A binder for this site on the UPF0102 protein AAW31_03740 faces a mixed chemical problem. The target offers greasy strand residues such as Val20, Leu22 and Leu43, a helix bearing Tyr78 and Arg81, and loops rich in polar groups. Covering the greasy parts is favorable, but any polar group that loses its water needs a new partner. All structures and binding effects here are inferred by computation, not observed.

Target sequence: MKGSDAEHLAALFLQRQHLVLLEKNYRCRFGEIDLIMQEGTSLVFVEVRMRSNNYFGGAAASITTSKQRKLIRAARHYLSRLYTTPPCRFDAVLLTGHHDPEIEWIRDAFGE

Starting nanobody, numbered sequentially along the chain: EVQLVESGGGLVQAGGSLRLSCVASGIISSDNPLAWYRQPPGNERDWVATIHGSGIFYADSVKGRFTVSRDNAKNTLYLQMNSLEPEDTATYYCWDFFRGIWGQGTLVTVSS

The two are predicted to dock like this:
Amino acid sequence: MKGSDAEHLAALFLQRQHLVLLEKNYRCRFGEIDLIMQEGTSLVFVEVRMRSNNYFGGAAASITTSKQRKLIRAARHYLSRLYTTPPCRFDAVLLTGHHDPEIEWIRDAFGE
Amino acid sequence: EVQLVESGGGLVQAGGSLRLSCVASGIISSDNPLAWYRQPPGNERDWVATIHGSGIFYADSVKGRFTVSRDNAKNTLYLQMNSLEPEDTATYYCWDFFRGIWGQGTLVTVSS
């Protein structure tokens, strides 16, 4: 499964959960954000991850501290046109498998 | 300190139209996600529409009847409401995602 396919599936899944997709693949010099969503009055920055169906012992948190920092910096850049005090959070969507992937949505996967 | 002020509400017969305004006391940019919400009497605040960059997103219940636009020179967000129905009766609020602030609301009453 390609990364663009995973992001597409994640977006569809979250839209079925009544989130609004505002932007995909936001990029800046600090990093990138896979999906920017709206839930209620909150902005939701989403990291999409894939893992194989051969993974044993479950995944430790698959988003490293370095990746988390890059996501936070990219989100701050996205928000930097104004002082960044809005309601927002960082979620993760984990897709496991190839053909009909299992989807795990982790709300508030990490903070600043 | 930025404030949002809604106006243009009033009493209108079913099938009628109203145009709501939300004036910001500070600068709003085209990249700032701004939204309209409404709170029907005795109910929770519901999302109506969001504008973010060139993207405009509507709740299913208002698609085709409501139109959002903005005038960045005047720091104003608009909601054009056509073909109003009694279930559109609510206090309408604007929401600034980046600042995390609401306006005070403007009441729209649609009579049958």

At the outset, the binder's framework and CDR3 surround target Thr41, its CDR2 lies across the strands and Tyr78, and its CDR1 reaches Arg81. Every change is made to the binder, and each variant is compared with the running best, initially this design.

Q: What happens with Pro33Val, Thr50Asn and Arg99Met?

A: The variant scores below the start, and the model cannot place it reliably. In CDR2, Thr50 had hydrogen-bonded to target Gln38, and asparagine may present its polar groups at the wrong distance. Pro33 only grazed target Tyr78 and Arg99 had no stable partner, but neither change can be cleared of blame.

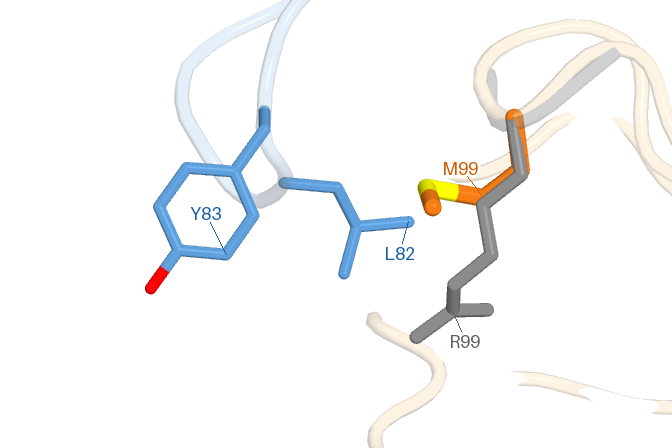
Arg99Met, overlaid on the earlier pose near target Leu82 and Tyr83, with the old side chain gray, the new orange and target residues blue. The close-ups each come from a single predicted structure, whose polar contacts are dashed; the text follows the consensus of the predictions, so the two can differ.

Q: How do Asp31Lys, Phe97Tyr and Phe98Trp fare?

A: They are expected to hurt, and the binding mode becomes uncertain. Lysine puts a positive charge where CDR1's Asp31 formed a salt bridge with target Arg81. The CDR3 phenylalanines both lay against target Leu43, where an added hydroxyl or larger ring might fit poorly.

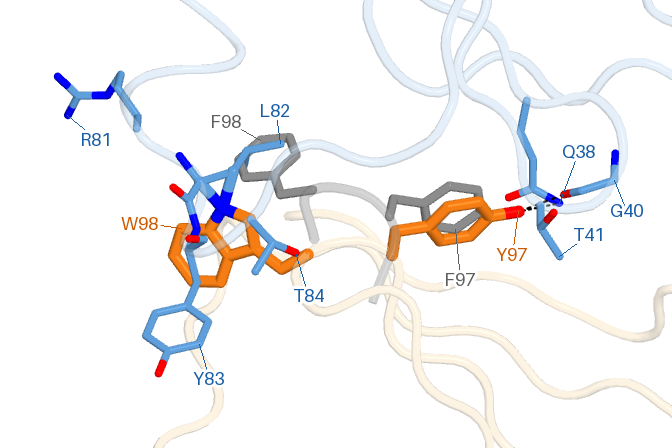
Phe98Trp and Phe97Tyr with target Gln38, Thr41 and Leu82.

Q: What about Asp31Leu, Asn32Arg and Thr50Ser?

A: This set also scores below the start, with no dependable placement. Leucine cannot pair with target Arg81, and arginine adds a like charge nearby, where Asn32 brushed target Leu82. Serine retains a hydroxyl for target Gln38 but lacks the methyl that may orient it.

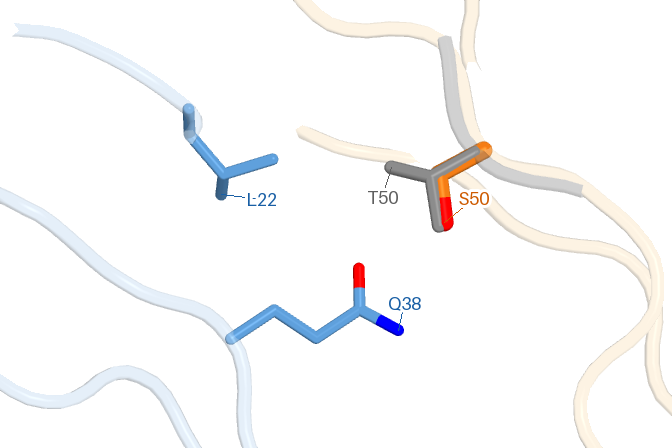
Thr50Ser, overlaid on the earlier pose beside target Leu22 and Gln38.

Q: Do Ser29Leu and Phe98Asn alter the prediction?

A: Yes, they are expected to hurt. Ser29 had no lasting contact, whereas Phe98 covered target Leu43, Tyr78, Leu79 and Leu82. Asparagine plausibly surrenders that hydrophobic contact without compensation, though the modelled complex is too uncertain to tell.

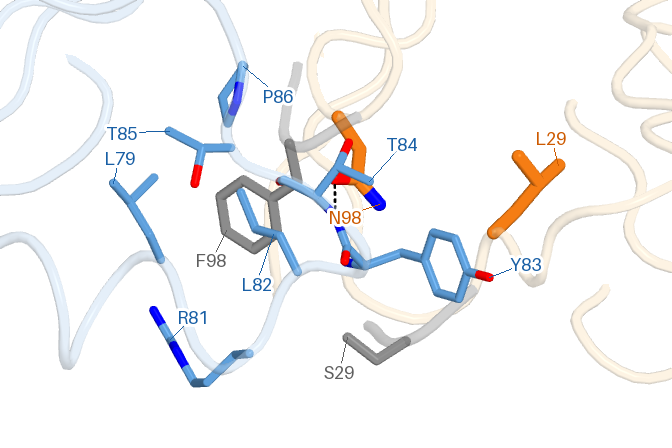
Phe98Asn and Ser29Leu near target Leu79, Leu82 and Tyr83.

Q: What follows from Ser29Pro, Phe98Ser and Gly100Gln?

A: The variant scores above the start and becomes the running best, carrying all three changes forward. Pro29 now rests on target Tyr83. Ser98 leaves phenylalanine's hydrophobic patch and lies against target Thr84, hydrogen-bonding to it through its own backbone. Gln100, where glycine had no partner, bonds to the backbone of target Thr41 and touches Pro87. The binder's unchanged Pro33 also gains target Leu82.

A small residue at 98 may let CDR3 settle against the target's loop, but the credit belongs to the set.

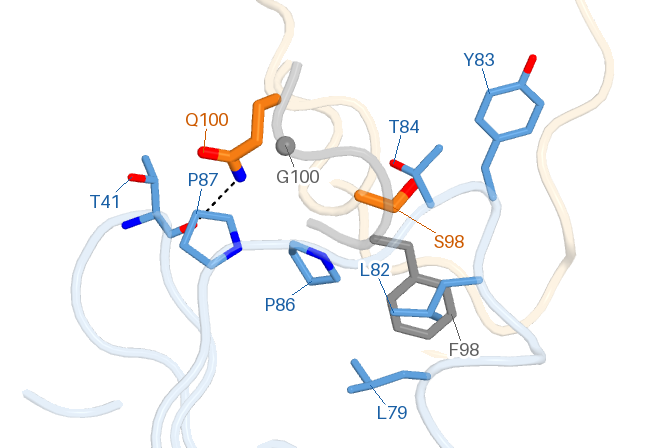
Phe98Ser and Gly100Gln with target Thr41, Thr84 and Pro87.

Q: Where do Ile27Thr, Ser98Glu and Gln100Tyr lead?

A: They score far below the new running best, without a trustworthy complex. Glutamate brings bulk and charge to serine's place beside target Thr84, and tyrosine is unlikely to reproduce glutamine's bond to the target Thr41 backbone. Ile27, in CDR1, only skimmed target Tyr83.

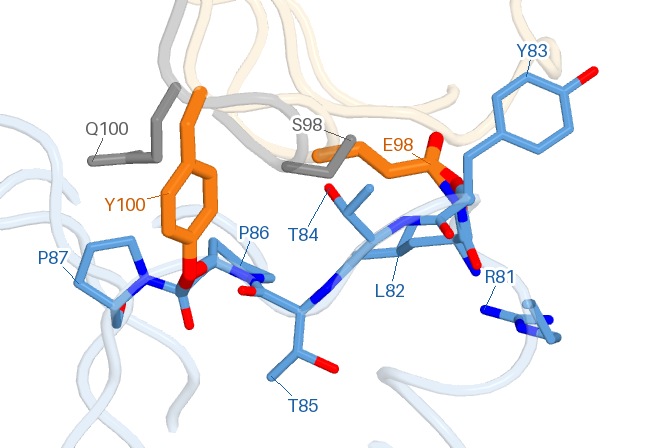
Ser98Glu and Gln100Tyr near target Thr84 and Pro87.

Q: And Asp31Glu, Phe97Ile and Gln100Tyr?

A: These are expected to hurt greatly. Glutamate preserves the charge facing target Arg81 but lengthens its reach, while isoleucine replaces a flat ring lying on target Gln38 and Thr41. With no reliable pose and Gln100 replaced again, the loss cannot be pinned on either conservative swap.

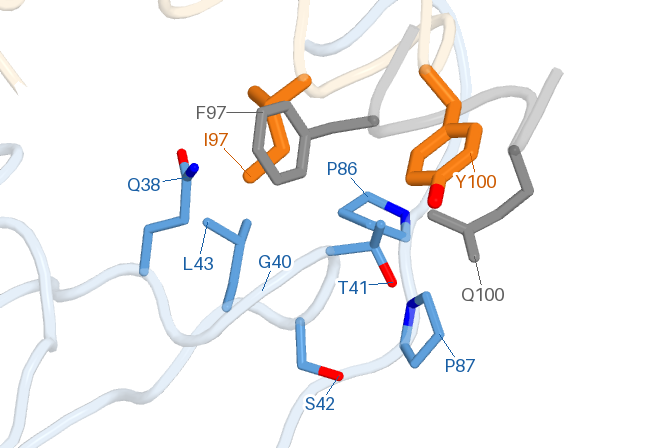
Phe97Ile and Gln100Tyr with target Gln38, Thr41 and Pro87.

Q: What is the effect of Pro29Ser with Ser98Tyr?

A: The score falls far below the running best, and the placement is unresolved. Proline's ring is no longer available to target Tyr83, and an aromatic side chain returns to 98. That bulk may be incompatible with the CDR3 arrangement at target Thr84.

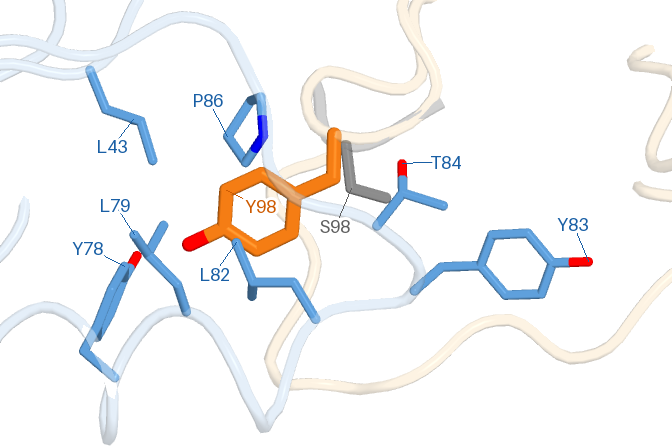
Ser98Tyr, overlaid on the earlier pose among target Leu43, Leu82 and Thr84.

Q: How does the pair Ser98Arg and Arg99Asn compare?

A: It scores far below the running best, with no clear docking. Arg99 had come to lie on target Tyr83, and its long side chain can cover a ring better than asparagine can. Moving arginine one position earlier may crowd target Thr84.

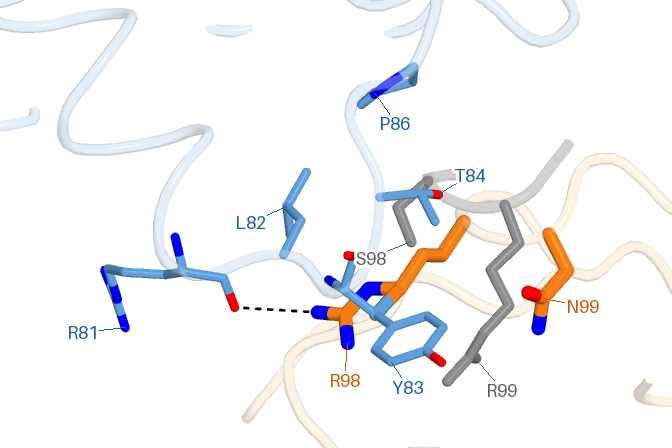
Ser98Arg and Arg99Asn near target Tyr83 and Thr84.

Q: What do Pro29Ser and His52Pro do?

A: They are expected to hurt, and the binder shifts. Ser29 loses target Tyr83. In CDR2, His52 touched target Leu22, Glu23 and Tyr78 and hydrogen-bonded to the last; proline, with no polar side chain, keeps only Leu22.

In the shifted pose, the binder's Ser54 bonds to target Glu23, Phe57 reaches target Lys24 and Phe97 reaches target Leu22. These gains apparently fail to repay the losses, which include Pro33's contact with target Leu82 and the hydrogen bonds from Tyr37 and Thr50 to target Gly40 and Gln38.

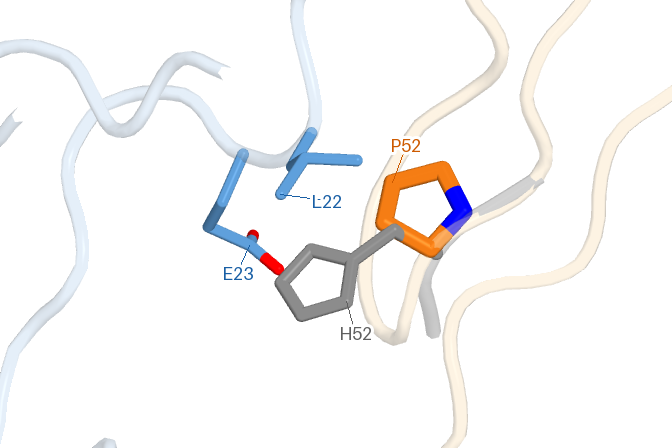
His52Pro beside target Leu22 and Glu23, with the old binder overlaid on the new pose.

Q: What comes of Asp31Trp and His52Lys?

A: The variant scores far below the running best and cannot be positioned with confidence. Tryptophan removes the salt bridge to target Arg81. Lysine might seem suited to target Glu23, but it gives up the histidine ring that fitted against target Leu22 and Tyr78.

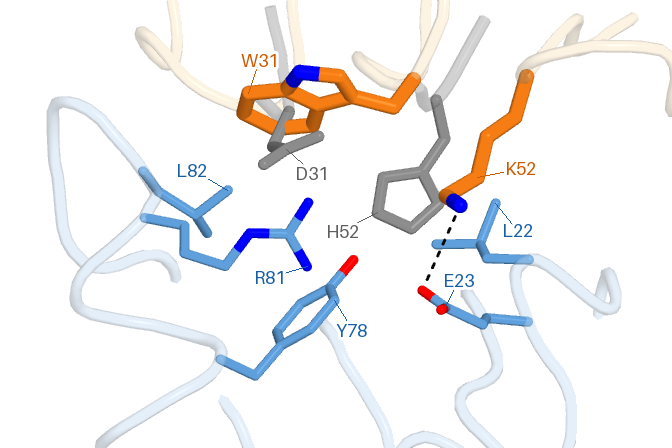
His52Lys and Asp31Trp with target Glu23, Tyr78 and Arg81.

Q: How are Ile27Leu, Phe97Ser and Ser98Asp received?

A: They are expected to hurt badly, leaving the pose in doubt. The leucine swap is mild and peripheral, so suspicion falls on CDR3. Serine cannot cover target Gln38 and Thr41 as Phe97 did, and aspartate beside target Thr84 may bury an unpaired charge.

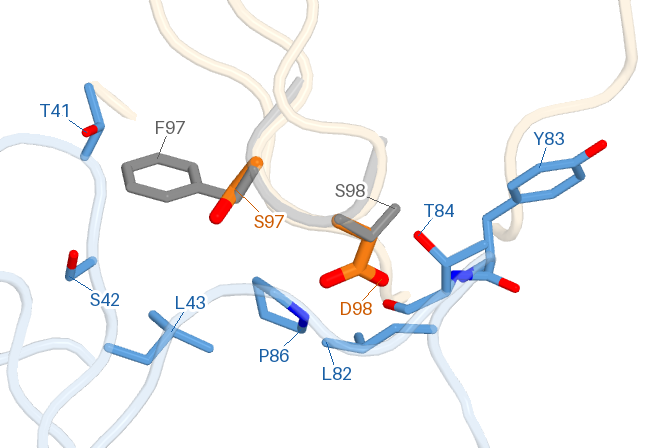
Phe97Ser and Ser98Asp, overlaid on the earlier pose near target Thr41, Leu43 and Thr84.

Q: What is predicted for Thr50Ser, Phe57Gln and Phe97Ala?

A: A score far below the running best, and no settled complex. CDR2's Phe57 covered target Val20, Leu21 and Leu22, a greasy stretch poorly matched by glutamine. Alanine strips away the ring at 97, and serine alters the partner of target Gln38. Lost hydrophobic burial is a likely cause.

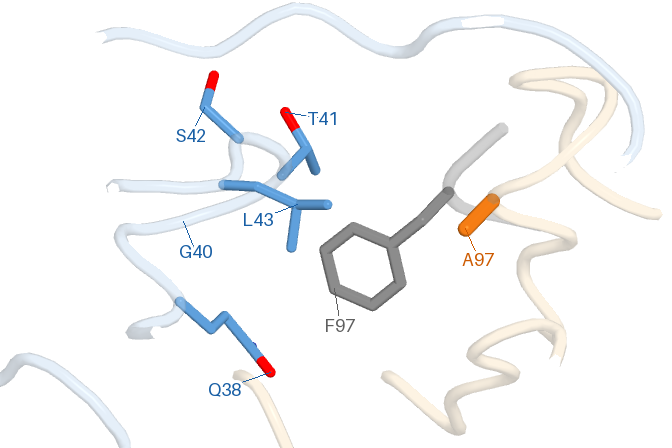
Phe97Ala, overlaid on the earlier pose by target Gln38, Thr41 and Leu43.

Q: How about Pro29Ile, Asp31Trp and Ser98Asp?

A: Together they are expected to hurt severely, and no convincing pose emerges. Isoleucine could still meet target Tyr83 but lacks proline's backbone restraint. The other changes remove an acid that paired with target Arg81 and add one beside neutral target Thr84.

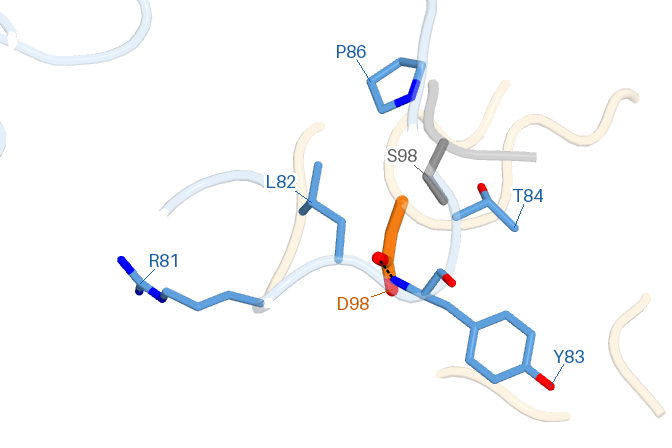
Ser98Asp near target Leu82, Tyr83 and Thr84.

Q: What results from Ile27Ser, Phe97Arg and Arg99Ser?

A: This variant lands far below the running best, its placement unreliable. Arginine substitutes a flexible, charged group for the ring against target Gln38 and Thr41. Both serines shorten side chains that met target Tyr83, lightly in the case of Ile27, and may leave it exposed.

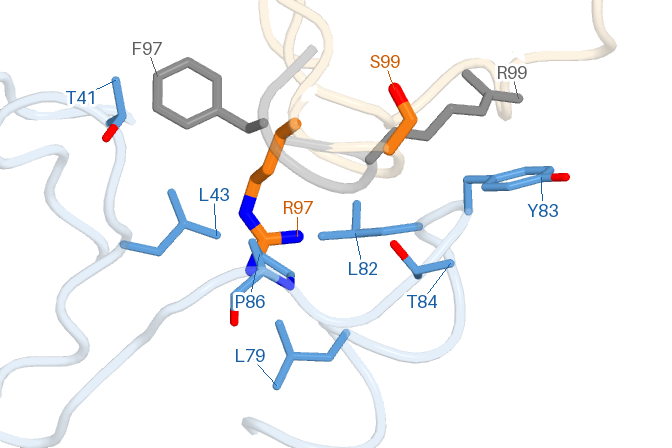
Phe97Arg and Arg99Ser, overlaid on the earlier pose with target Thr41, Leu43 and Tyr83.

Q: Which way do Ser98Leu and Arg99Tyr move the design?

A: They score far below the running best. Hydrophobic side chains look reasonable near target Leu82 and Tyr83, yet the model finds no firm arrangement. They may disturb the loop shape that set Ser98 against target Thr84 and Arg99 against target Tyr83.

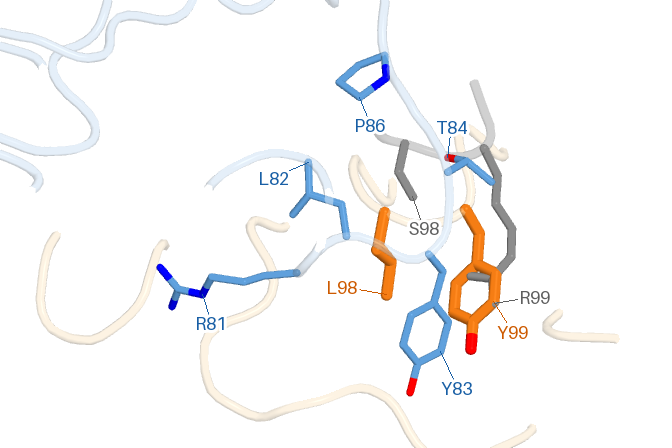
Ser98Leu and Arg99Tyr near target Leu82, Tyr83 and Thr84.

Q: What do Pro33Ala, Ser98Gly and Gln100Tyr bring?

A: They are expected to hurt considerably, with the docking left undetermined. Alanine offers target Leu82 less surface than proline, and tyrosine removes the amide that bonded to target Thr41. Glycine keeps a backbone able to bond to target Thr84 but may loosen CDR3, so smallness alone may not suffice.

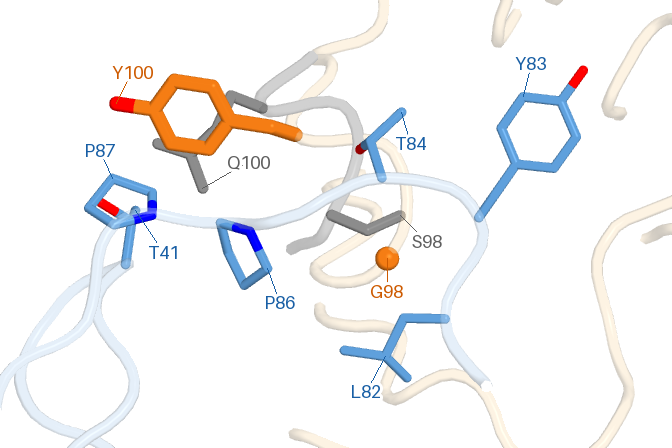
Ser98Gly and Gln100Tyr with target Thr41, Thr84 and Pro87.

Q: What happens with Gly53Arg and Gly55Asn?

A: The variant scores far above the running best and replaces it. Neither CDR2 glycine had a steady partner. Arg53 now forms a salt bridge with target Glu23, Asn55 lightly brushes target Leu22, and the binder's Asn32 settles onto target Leu82. The new charge pair is the likeliest explanation, since it comes without sacrificing a contacting side chain, although the two changes are not tested separately.

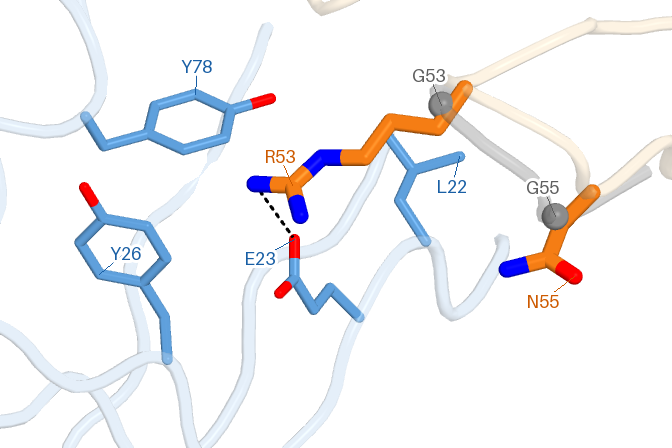
Gly53Arg and Gly55Asn with target Leu22, Glu23 and Tyr78.

This design is the overall best, carrying Ser29Pro, Gly53Arg, Gly55Asn, Phe98Ser and Gly100Gln. It scores far above the start, and its interface is predicted with confidence.

Final sequence: EVQLVESGGGLVQAGGSLRLSCVASGIIPSDNPLAWYRQPPGNERDWVATIHRSNIFYADSVKGRFTVSRDNAKNTLYLQMNSLEPEDTATYYCWDFSRQIWGQGTLVTVSS

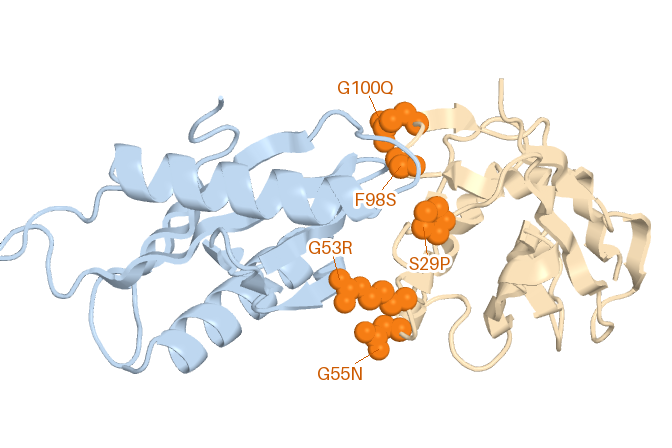
The whole final complex, with the target pale blue, the binder pale orange and side chains that differ from the start as orange spheres.

The predictions favor an aromatic center flanked by matched charges. Binder Trp47 and Phe57 cover the strand around target Val20, while Trp95, Phe97 and Trp102 gather around target Thr41. On the flanks, an acid at binder position 31 meets target Arg81 and a base at 53 meets target Glu23. Hydrogen bonds run from binder Tyr37 to the target Gly40 backbone, Thr50 to target Gln38, His52 to target Tyr78, and Trp95 and Gln100 to the target Thr41 backbone.

Along the target's Leu82 to Thr84 loop, the favored binder has prolines at 29 and 33, asparagine at 32, a small serine at 98 and a long arginine at 99. The predictions discourage removing the acid at 31, replacing the rings at 52, 57 or 97, exchanging Ser98 for bulk, charge or glycine, and putting tyrosine at 100. Because every variant combines changes, these preferences are inferences from groups of substitutions.